# Editing a minibinder against a DUF4286 family protein

The target is a DUF4286 family protein from Shimazuella.

Target sequence: MYIITLILELTPETDYKQIIEFYEKKIALPSLKIPAIERINCVQLISTPYNDYDTRPLRNLFYQIQISFTSEEAVEEALQMPETMGLIQRFIIFSKCKFHFFVGHEHTFYKEQPE

Starting binder sequence: SEAERRAIERAADLIVDIARWLMRRAAKRGDKEKVRQIKERAKGDLLGLAKYVDYPEYVKLLDN

Structure prediction before any mutation:
Amino acid sequence: MYIITLILELTPETDYKQIIEFYEKKIALPSLKIPAIERINCVQLISTPYNDYDTRPLRNLFYQIQISFTSEEAVEEALQMPETMGLIQRFIIFSKCKFHFFVGHEHTFYKEQPE
Amino acid sequence: SEAERRAIERAADLIVDIARWLMRRAAKRGDKEKVRQIKERAKGDLLGLAKYVDYPEYVKLLDN
């Protein structure tokens, strides 16, 4: 699977609970109607051992969104769709937080099932 | 408001960053028509924000 990873960073203007609720209720489910998207996985980042000055931006990360696609071409096609860019713009403007955007290749390992 | 303006500028920054990434990938494939299409679409997206951001400045970033 190919994955867009969004990591959200707090700013003084960020209402983190409101943003998570808005994404999960208003953005995630409509986004799943886009045929190229296979899965959306959300992770609330609740704690970190980082506490140094140099790690200040990392301590403000609060949410991770992973959007899975079947191919790298599907990622590129989705990012060229007006509907996709509209959702991204609306979310960024509403959220008033900083975004970190990555495209990656997922490789998953599973535990063996006991019999 | 100042908070709203900063958020709109972040959206414009991301539009440019995504477009430049897509253009670089298309250019590596030798697809000059796709590069042009991506650039024109990004200009359209930025035009929707033109009341709030320095549109000519953002459009210049697409030339890199």
């Amino acid at each position: 699977m190919y994955i867009i990873t969004l990591i959200l960073e707090l700013t003084p203007e960020t209402d983190y609970k409101q943003i998570i609720e808005f994404y999960e209720k208003k953005i995630a489910l409509p986004s799943l109607k886009i045929p190229a998207i296979e899965r959306i996985n959300c992770v609330q980042l609740i704690s970190t051992p980082y506490n140094d000055y140099d790690t200040r931006p990392l301590r403000n990360l609060f949410y991770q969104i992973q959007i899975s696609f079947t191919s790298e071409e599907a990622v590129e096609e989705a990012l060229q769709m007006p509907e996709t860019m509209g959702l991204i713009q609306r979310f960024i403007i509403f959220s008033k937080c900083k975004f970190h955007f990555f495209v990656g290749h997922e490789h998953t390992f599973y535990k063996e099932q006991p019999e | 408001s100042e908070a709203e303006r900063r958020a709109i500028e972040r959206a414009a920054d991301l539009i440019v960053d995504i477009a430049r990434w897509l253009m670089r990938r298309a250019a590596k494939r030798g697809d000059k028509e796709k590069v042009r299409q991506i650039k024109e679409r990004a200009k359209g997206d930025l035009l929707g924000l033109a009341k709030y951001v320095d549109y000519p400045e953002y459009v210049k970033l697409l030339d890199n």

All structures and binding outcomes here are computed predictions, not measurements.

## A3L and I15M

Problem. The template, meaning the best design so far, is the starting binder. In its first helix, A3 touches target E13 and K96, and I15 touches target Q89. Do A3L and I15M cost any predicted binding?

Solution. No cost; predicted binding holds, and the template stays. L3 keeps alanine's partners, while M15 shifts to target M85, which binder I18 stops touching. The edits seem to trade contacts more than add them.

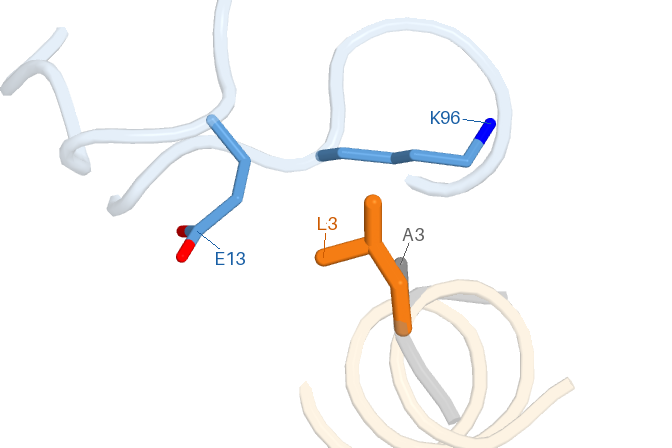
A3L near target E13 and K96, with the old side chain gray, the new one orange and target residues blue. These views use one predicted model apiece and draw its polar contacts as dashes; some don't hold up in repeat predictions, and the text doesn't count them.

## A3E and A7L

Problem. Near A3, binder A7 rests against target I93 and K96. With A3E and A7L, does the modelled binder hold on any differently?

Solution. Yes, its predicted hold weakens. E3 forms a salt bridge with target K96 but leaves E13, and L7 keeps alanine's partners. Contacts shift further along, with binder R10 losing target K98 and L14 losing F101. Leucine's bulk may displace the helix, though either edit could be responsible.

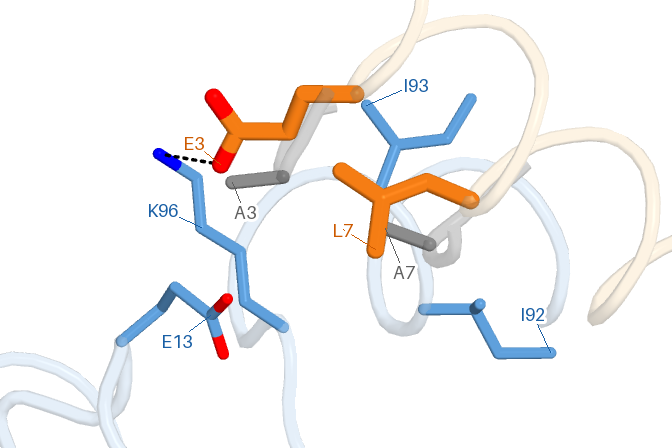
A7L and A3E beside target E13, I92, I93 and K96.

## I18F and R41I

Problem. Binder I18 meets hydrophobic target residues L79, M85 and F101, while R41, in the second helix, hydrogen-bonds to the backbone of target Q80. Do I18F and R41I hurt predicted binding?

Solution. Yes, predicted binding suffers. F18 loses target M85, and binder W21 loses target E76. I41 touches Q80, but its side chain cannot hydrogen-bond. The ring's fit, the missing bond or both could matter.

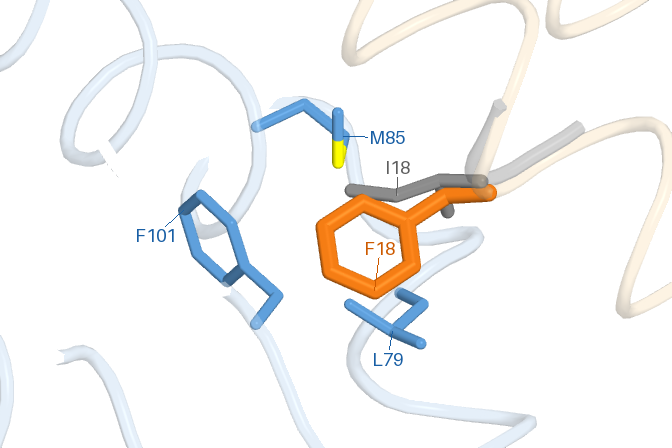
I18F among target L79, M85 and F101.

## A7F and L22K

Problem. Binder A7 lies against target I93 and K96, and L22, later in the same helix, against target E76. Do A7F and L22K leave predicted binding better or worse?

Solution. Far worse. The variant has no reliable modelled placement, so its contacts cannot be read. Crowding at 7 or charge at 22 is only a guess.

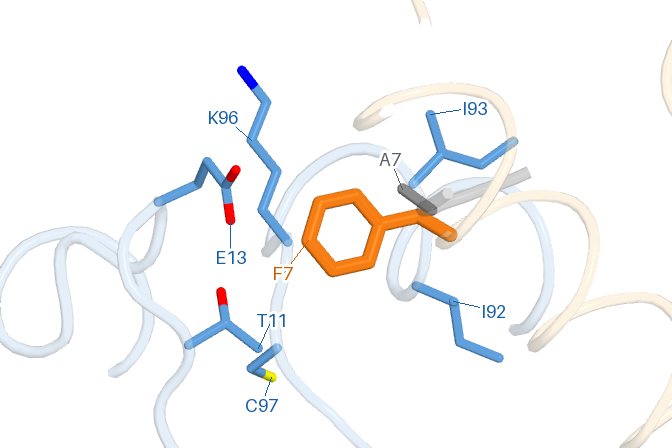
A7F with target I92, I93, K96 and neighbors.

## R29K

Problem. Binder R29, late in the first helix, forms a salt bridge with target E76. Is R29K a predicted upgrade?

Solution. No, more of a sidegrade, so the template keeps arginine. K29 makes the same bridge, suggesting that either positive side chain serves.

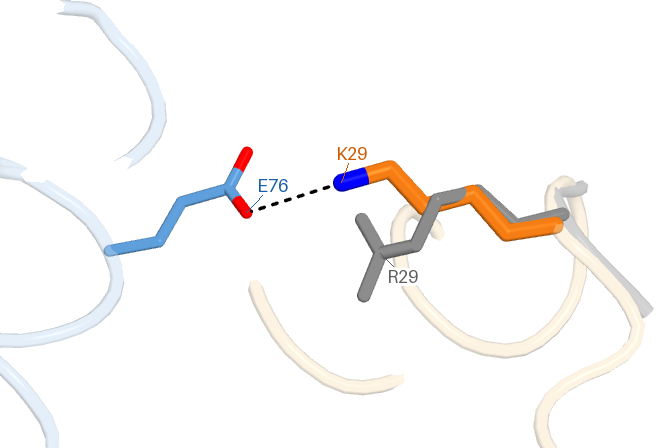
R29K beside target E76.

## R10V and L22D

Problem. In the first helix, binder R10 touches target K98, and L22 touches target E76. Are R10V and L22D a gain or a loss for predicted binding?

Solution. Seemingly a large loss. V10 meets target I92 instead, D22 only grazes target E76, L79 and Q80, and binder L14 loses target F101. Aspartate near E76 may be repelled, but its effect is not separated from valine's.

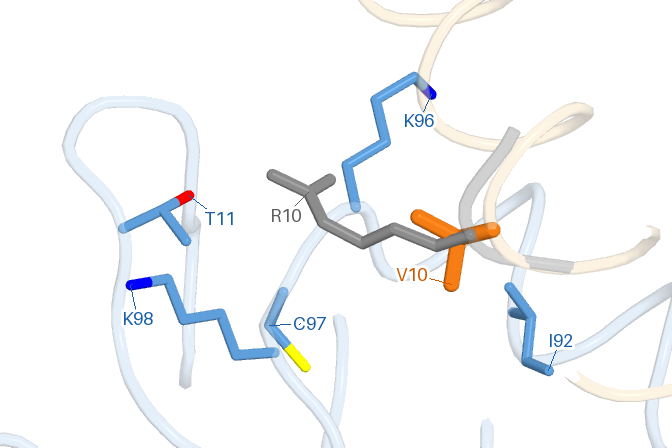
R10V near target I92, K96 and K98.

## A7E and I8A

Problem. Binder A7 and I8 both contact target I93, and A7 also reaches K96. Do A7E and I8A cost any predicted binding?

Solution. Yes, much predicted binding is lost. E7 keeps its partners and adds a salt bridge to K96, but A8 has no lasting target contact, and binder A3 and R10 lose theirs. The bridge apparently cannot offset the reduced packing.

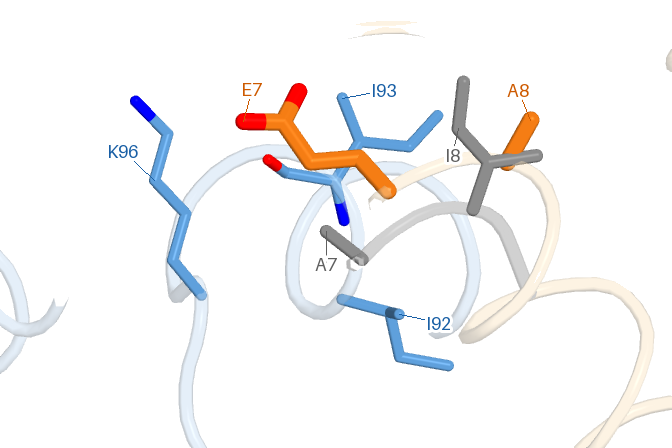
A7E and I8A beside target I92, I93 and K96.

## I15M and K34E

Problem. Binder I15 touches target Q89, while K34, in the second helix, brushes target Q80. Do I15M and K34E change the modelled hold?

Solution. Not really; the prediction is about the same, and neither edit is kept. M15 skims target M85 and Q89, and E34 sits near the like-charged target E76. New contacts from binder L22, D45 and L49 may compensate.

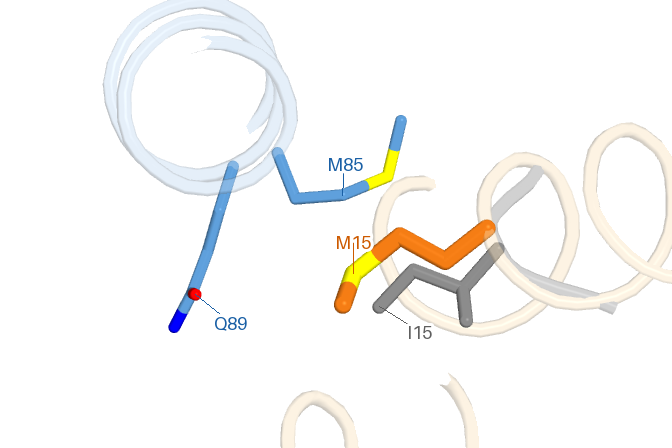
I15M near target M85 and Q89.

## L14H and I15V

Problem. Midway along the first helix, binder L14 contacts target I92 and F101, and I15 contacts target Q89. Do L14H and I15V hurt predicted binding?

Solution. No, they look essentially neutral, and the template stands. H14 keeps I92 and exchanges F101 for target F99, while V15 retains Q89. Meeting another aromatic ring may make up for histidine's polarity.

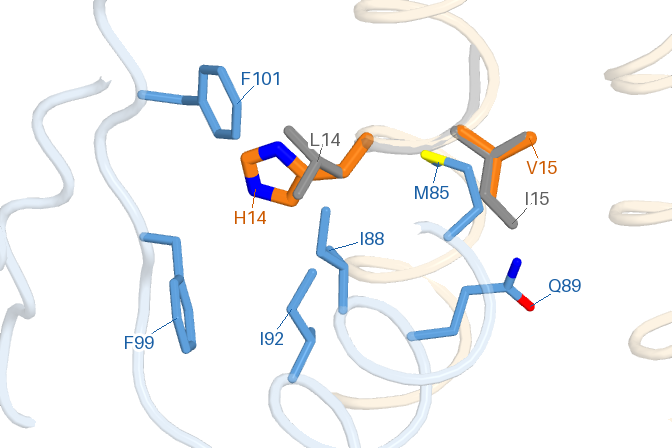
L14H and I15V facing target Q89, I92, F99 and F101.

## L22Y

Problem. Binder L22 lies against target E76, between binder W21 and R25. Does L22Y alone leave predicted binding better or worse?

Solution. Worse. Y22 adds target L79, but W21 loses target E76 and L79, and R25 no longer packs against target E72. The larger ring seems to gain its contact at its neighbors' expense.

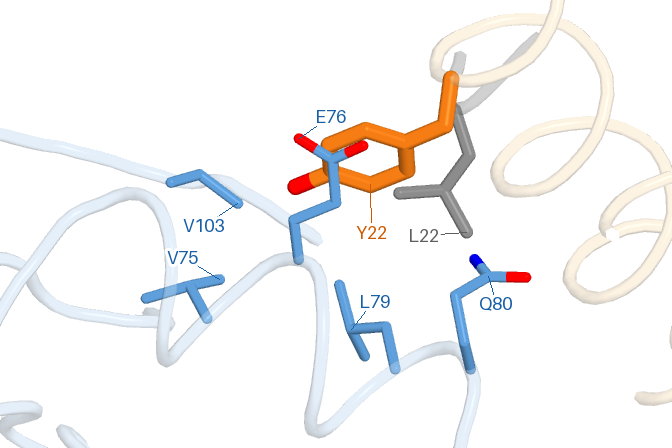
L22Y near target E76, L79 and Q80.

## L14M

Problem. Binder L14 sits against target I92, in a helix, and F101, in a strand. Is L14M a predicted upgrade?

Solution. Yes, an upgrade, and this variant becomes the template. M14 has the same partners, so contacts alone do not explain the gain. Flexible, unbranched methionine may fit this hydrophobic surface more comfortably.

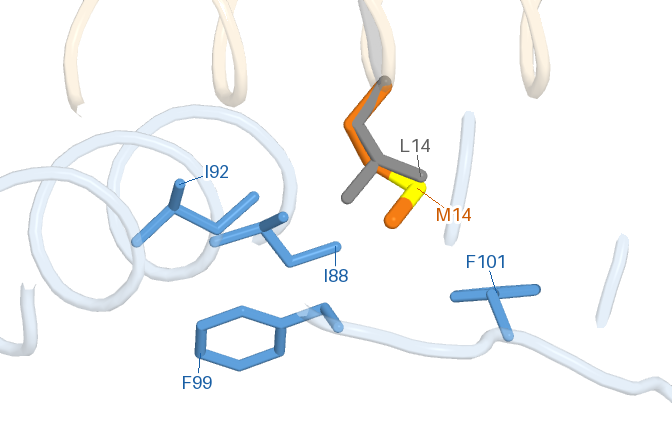
M14 replacing leucine in the L14M edit, among target I88, I92, F99 and F101.

## I38A and D45N

Problem. In the second helix, binder I38 brushes target Q80, and D45 brushes target M85 and Q89. Are I38A and D45N a gain or a loss for predicted binding?

Solution. Seemingly a wash, so neither is kept. A38 loses regular contact and N45 remains marginal, while binder L22 and R41 settle against Q80 and W21 reaches target V75. The replaced residues probably contribute little in this template.

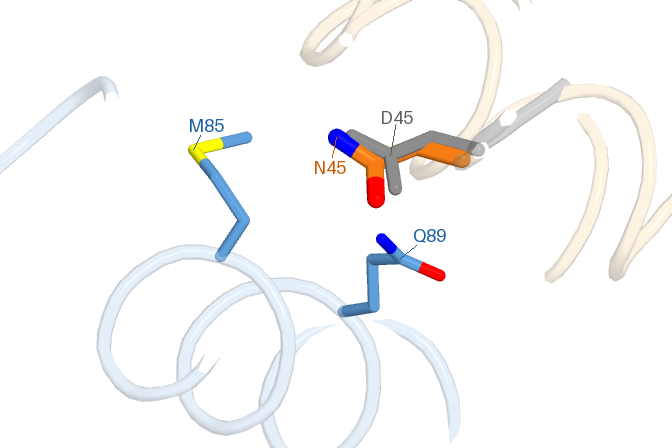
D45N near target M85 and Q89.

## I18L and R25Y

Problem. Binder I18 contacts target L79, M85 and F101. Two turns along, R25 forms salt bridges with target E72 and E76. Do I18L and R25Y cost any predicted binding?

Solution. Yes, a great deal of predicted binding is lost. L18 leaves L79, and binder W21 leaves E76. Y25 touches both glutamates but cannot pair with their charges. That is a likely cause, though the changed branching at 18 may contribute.

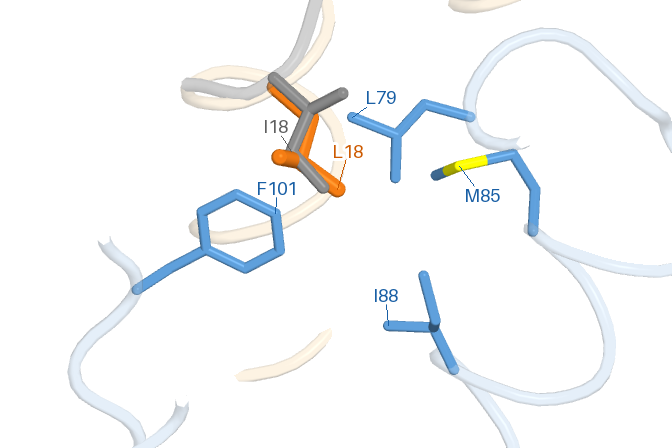
I18L among target L79, M85, I88 and F101.

## L49Y and D54N

Problem. Binder L49, in the second helix, grazes target I93, while D54, in a loop, has no consistent target contact. Do L49Y and D54N change the modelled hold?

Solution. Yes, it is predicted to hold on better, and both edits join the template. Y49 lies against target Q89 and I93 and hydrogen-bonds to Q89, while N54 stays off the interface. Tyrosine's ring and hydroxyl plausibly suit this partly polar surface, but removing the charge at 54 may also help.

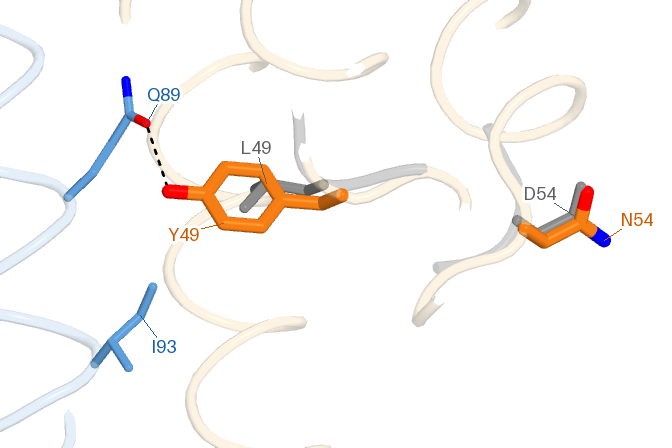
L49Y and D54N, shown with target Q89 and I93.

## E4N and I15V

Problem. Early in the first helix, binder E4 skims target K96; further on, I15 touches target Q89. Do E4N and I15V hurt predicted binding?

Solution. No, they are predicted to help, and both enter the template. N4 hydrogen-bonds to K96, V15 keeps Q89, and binder D45 now rests against Q89 and hydrogen-bonds to it. The smaller valine may make room for D45, but I15V was neutral alongside L14H, so the credit remains unassigned.

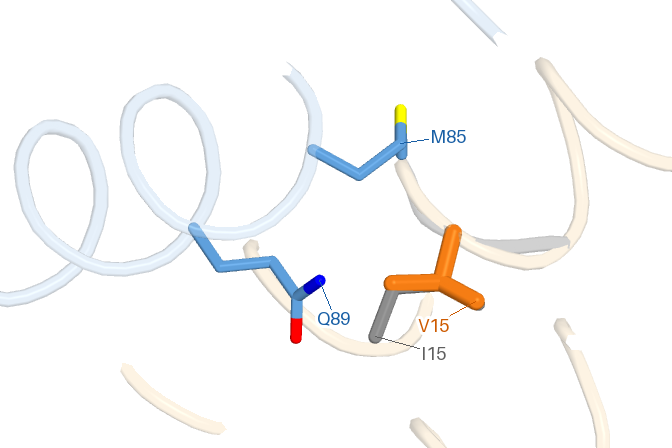
I15V beside target M85 and Q89.

## I8F and R25S

Problem. Binder I8 contacts target I93, and R25 pairs with target E72 and E76. Do I8F and R25S leave predicted binding better or worse?

Solution. Far worse. F8 keeps I93, although binder A7 loses target K96. S25 offers only a hydrogen bond to E76. As with R25Y, the salt bridges vanish, which implicates the lost charge, though neither variant isolates it.

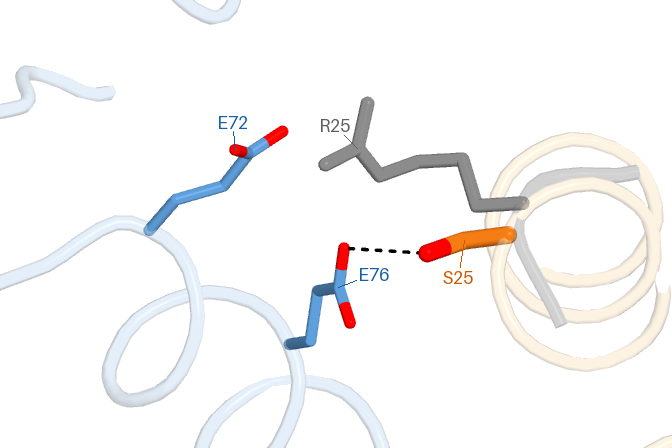
R25S facing target E72 and E76.

## A11W

Problem. Binder A11, in the first helix, nestles against target Q89, I92 and I93. Is A11W a predicted upgrade?

Solution. No, a downgrade. W11 reaches target M85 and I88 but leaves I93. Binder V15 loses target Q89, I18 loses target F101, and D45 loses its hydrogen bond to Q89. Tryptophan probably crowds a closely fitted spot.

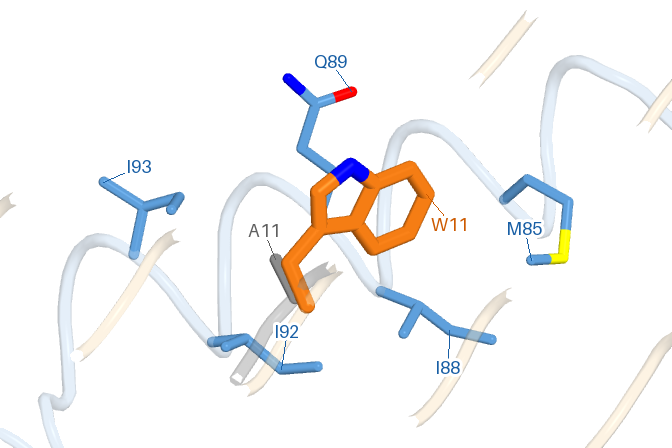
A11W among target M85, I88, Q89, I92 and I93.

## What the target wants

The best design carries E4N, L14M, I15V, L49Y and D54N. It is predicted to bind far better than the starting binder, with a confidently modelled interface.

Final binder sequence: SEANRRAIERAADMVVDIARWLMRRAAKRGDKEKVRQIKERAKGDLLGYAKYVNYPEYVKLLDN

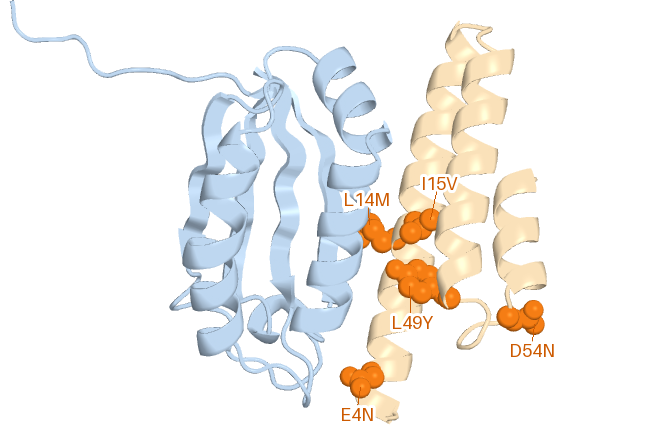
The final complex, with the target pale blue, the binder pale orange and side chains that differ from the start as orange spheres.

The predictions favor a first helix that lays hydrophobic side chains along target L79, M85, I92, I93, F101 and V103. Binder I8, M14, I18, W21 and L22 supply these, and methionine at 14 is the only gain traced to a single edit. Small residues suit 11 and probably 7, while 3 and 15 appear more tolerant.

Polar partners complete the interface. The predictions favor arginine at 25 for target E72 and E76, and arginine or lysine at 29. In the best design, binder R6 pairs with target E13, N4 hydrogen-bonds to target K96, K34 and R41 to target Q80, and D45 and Y49 to target Q89.

They disfavor bulky rings at 11 and 22 and, less certainly because those edits came in pairs, enlarging A7, replacing I8 or I18, placing charge at 22, or removing it from 25. A new contact seems to be worth little when it costs the neighbors theirs.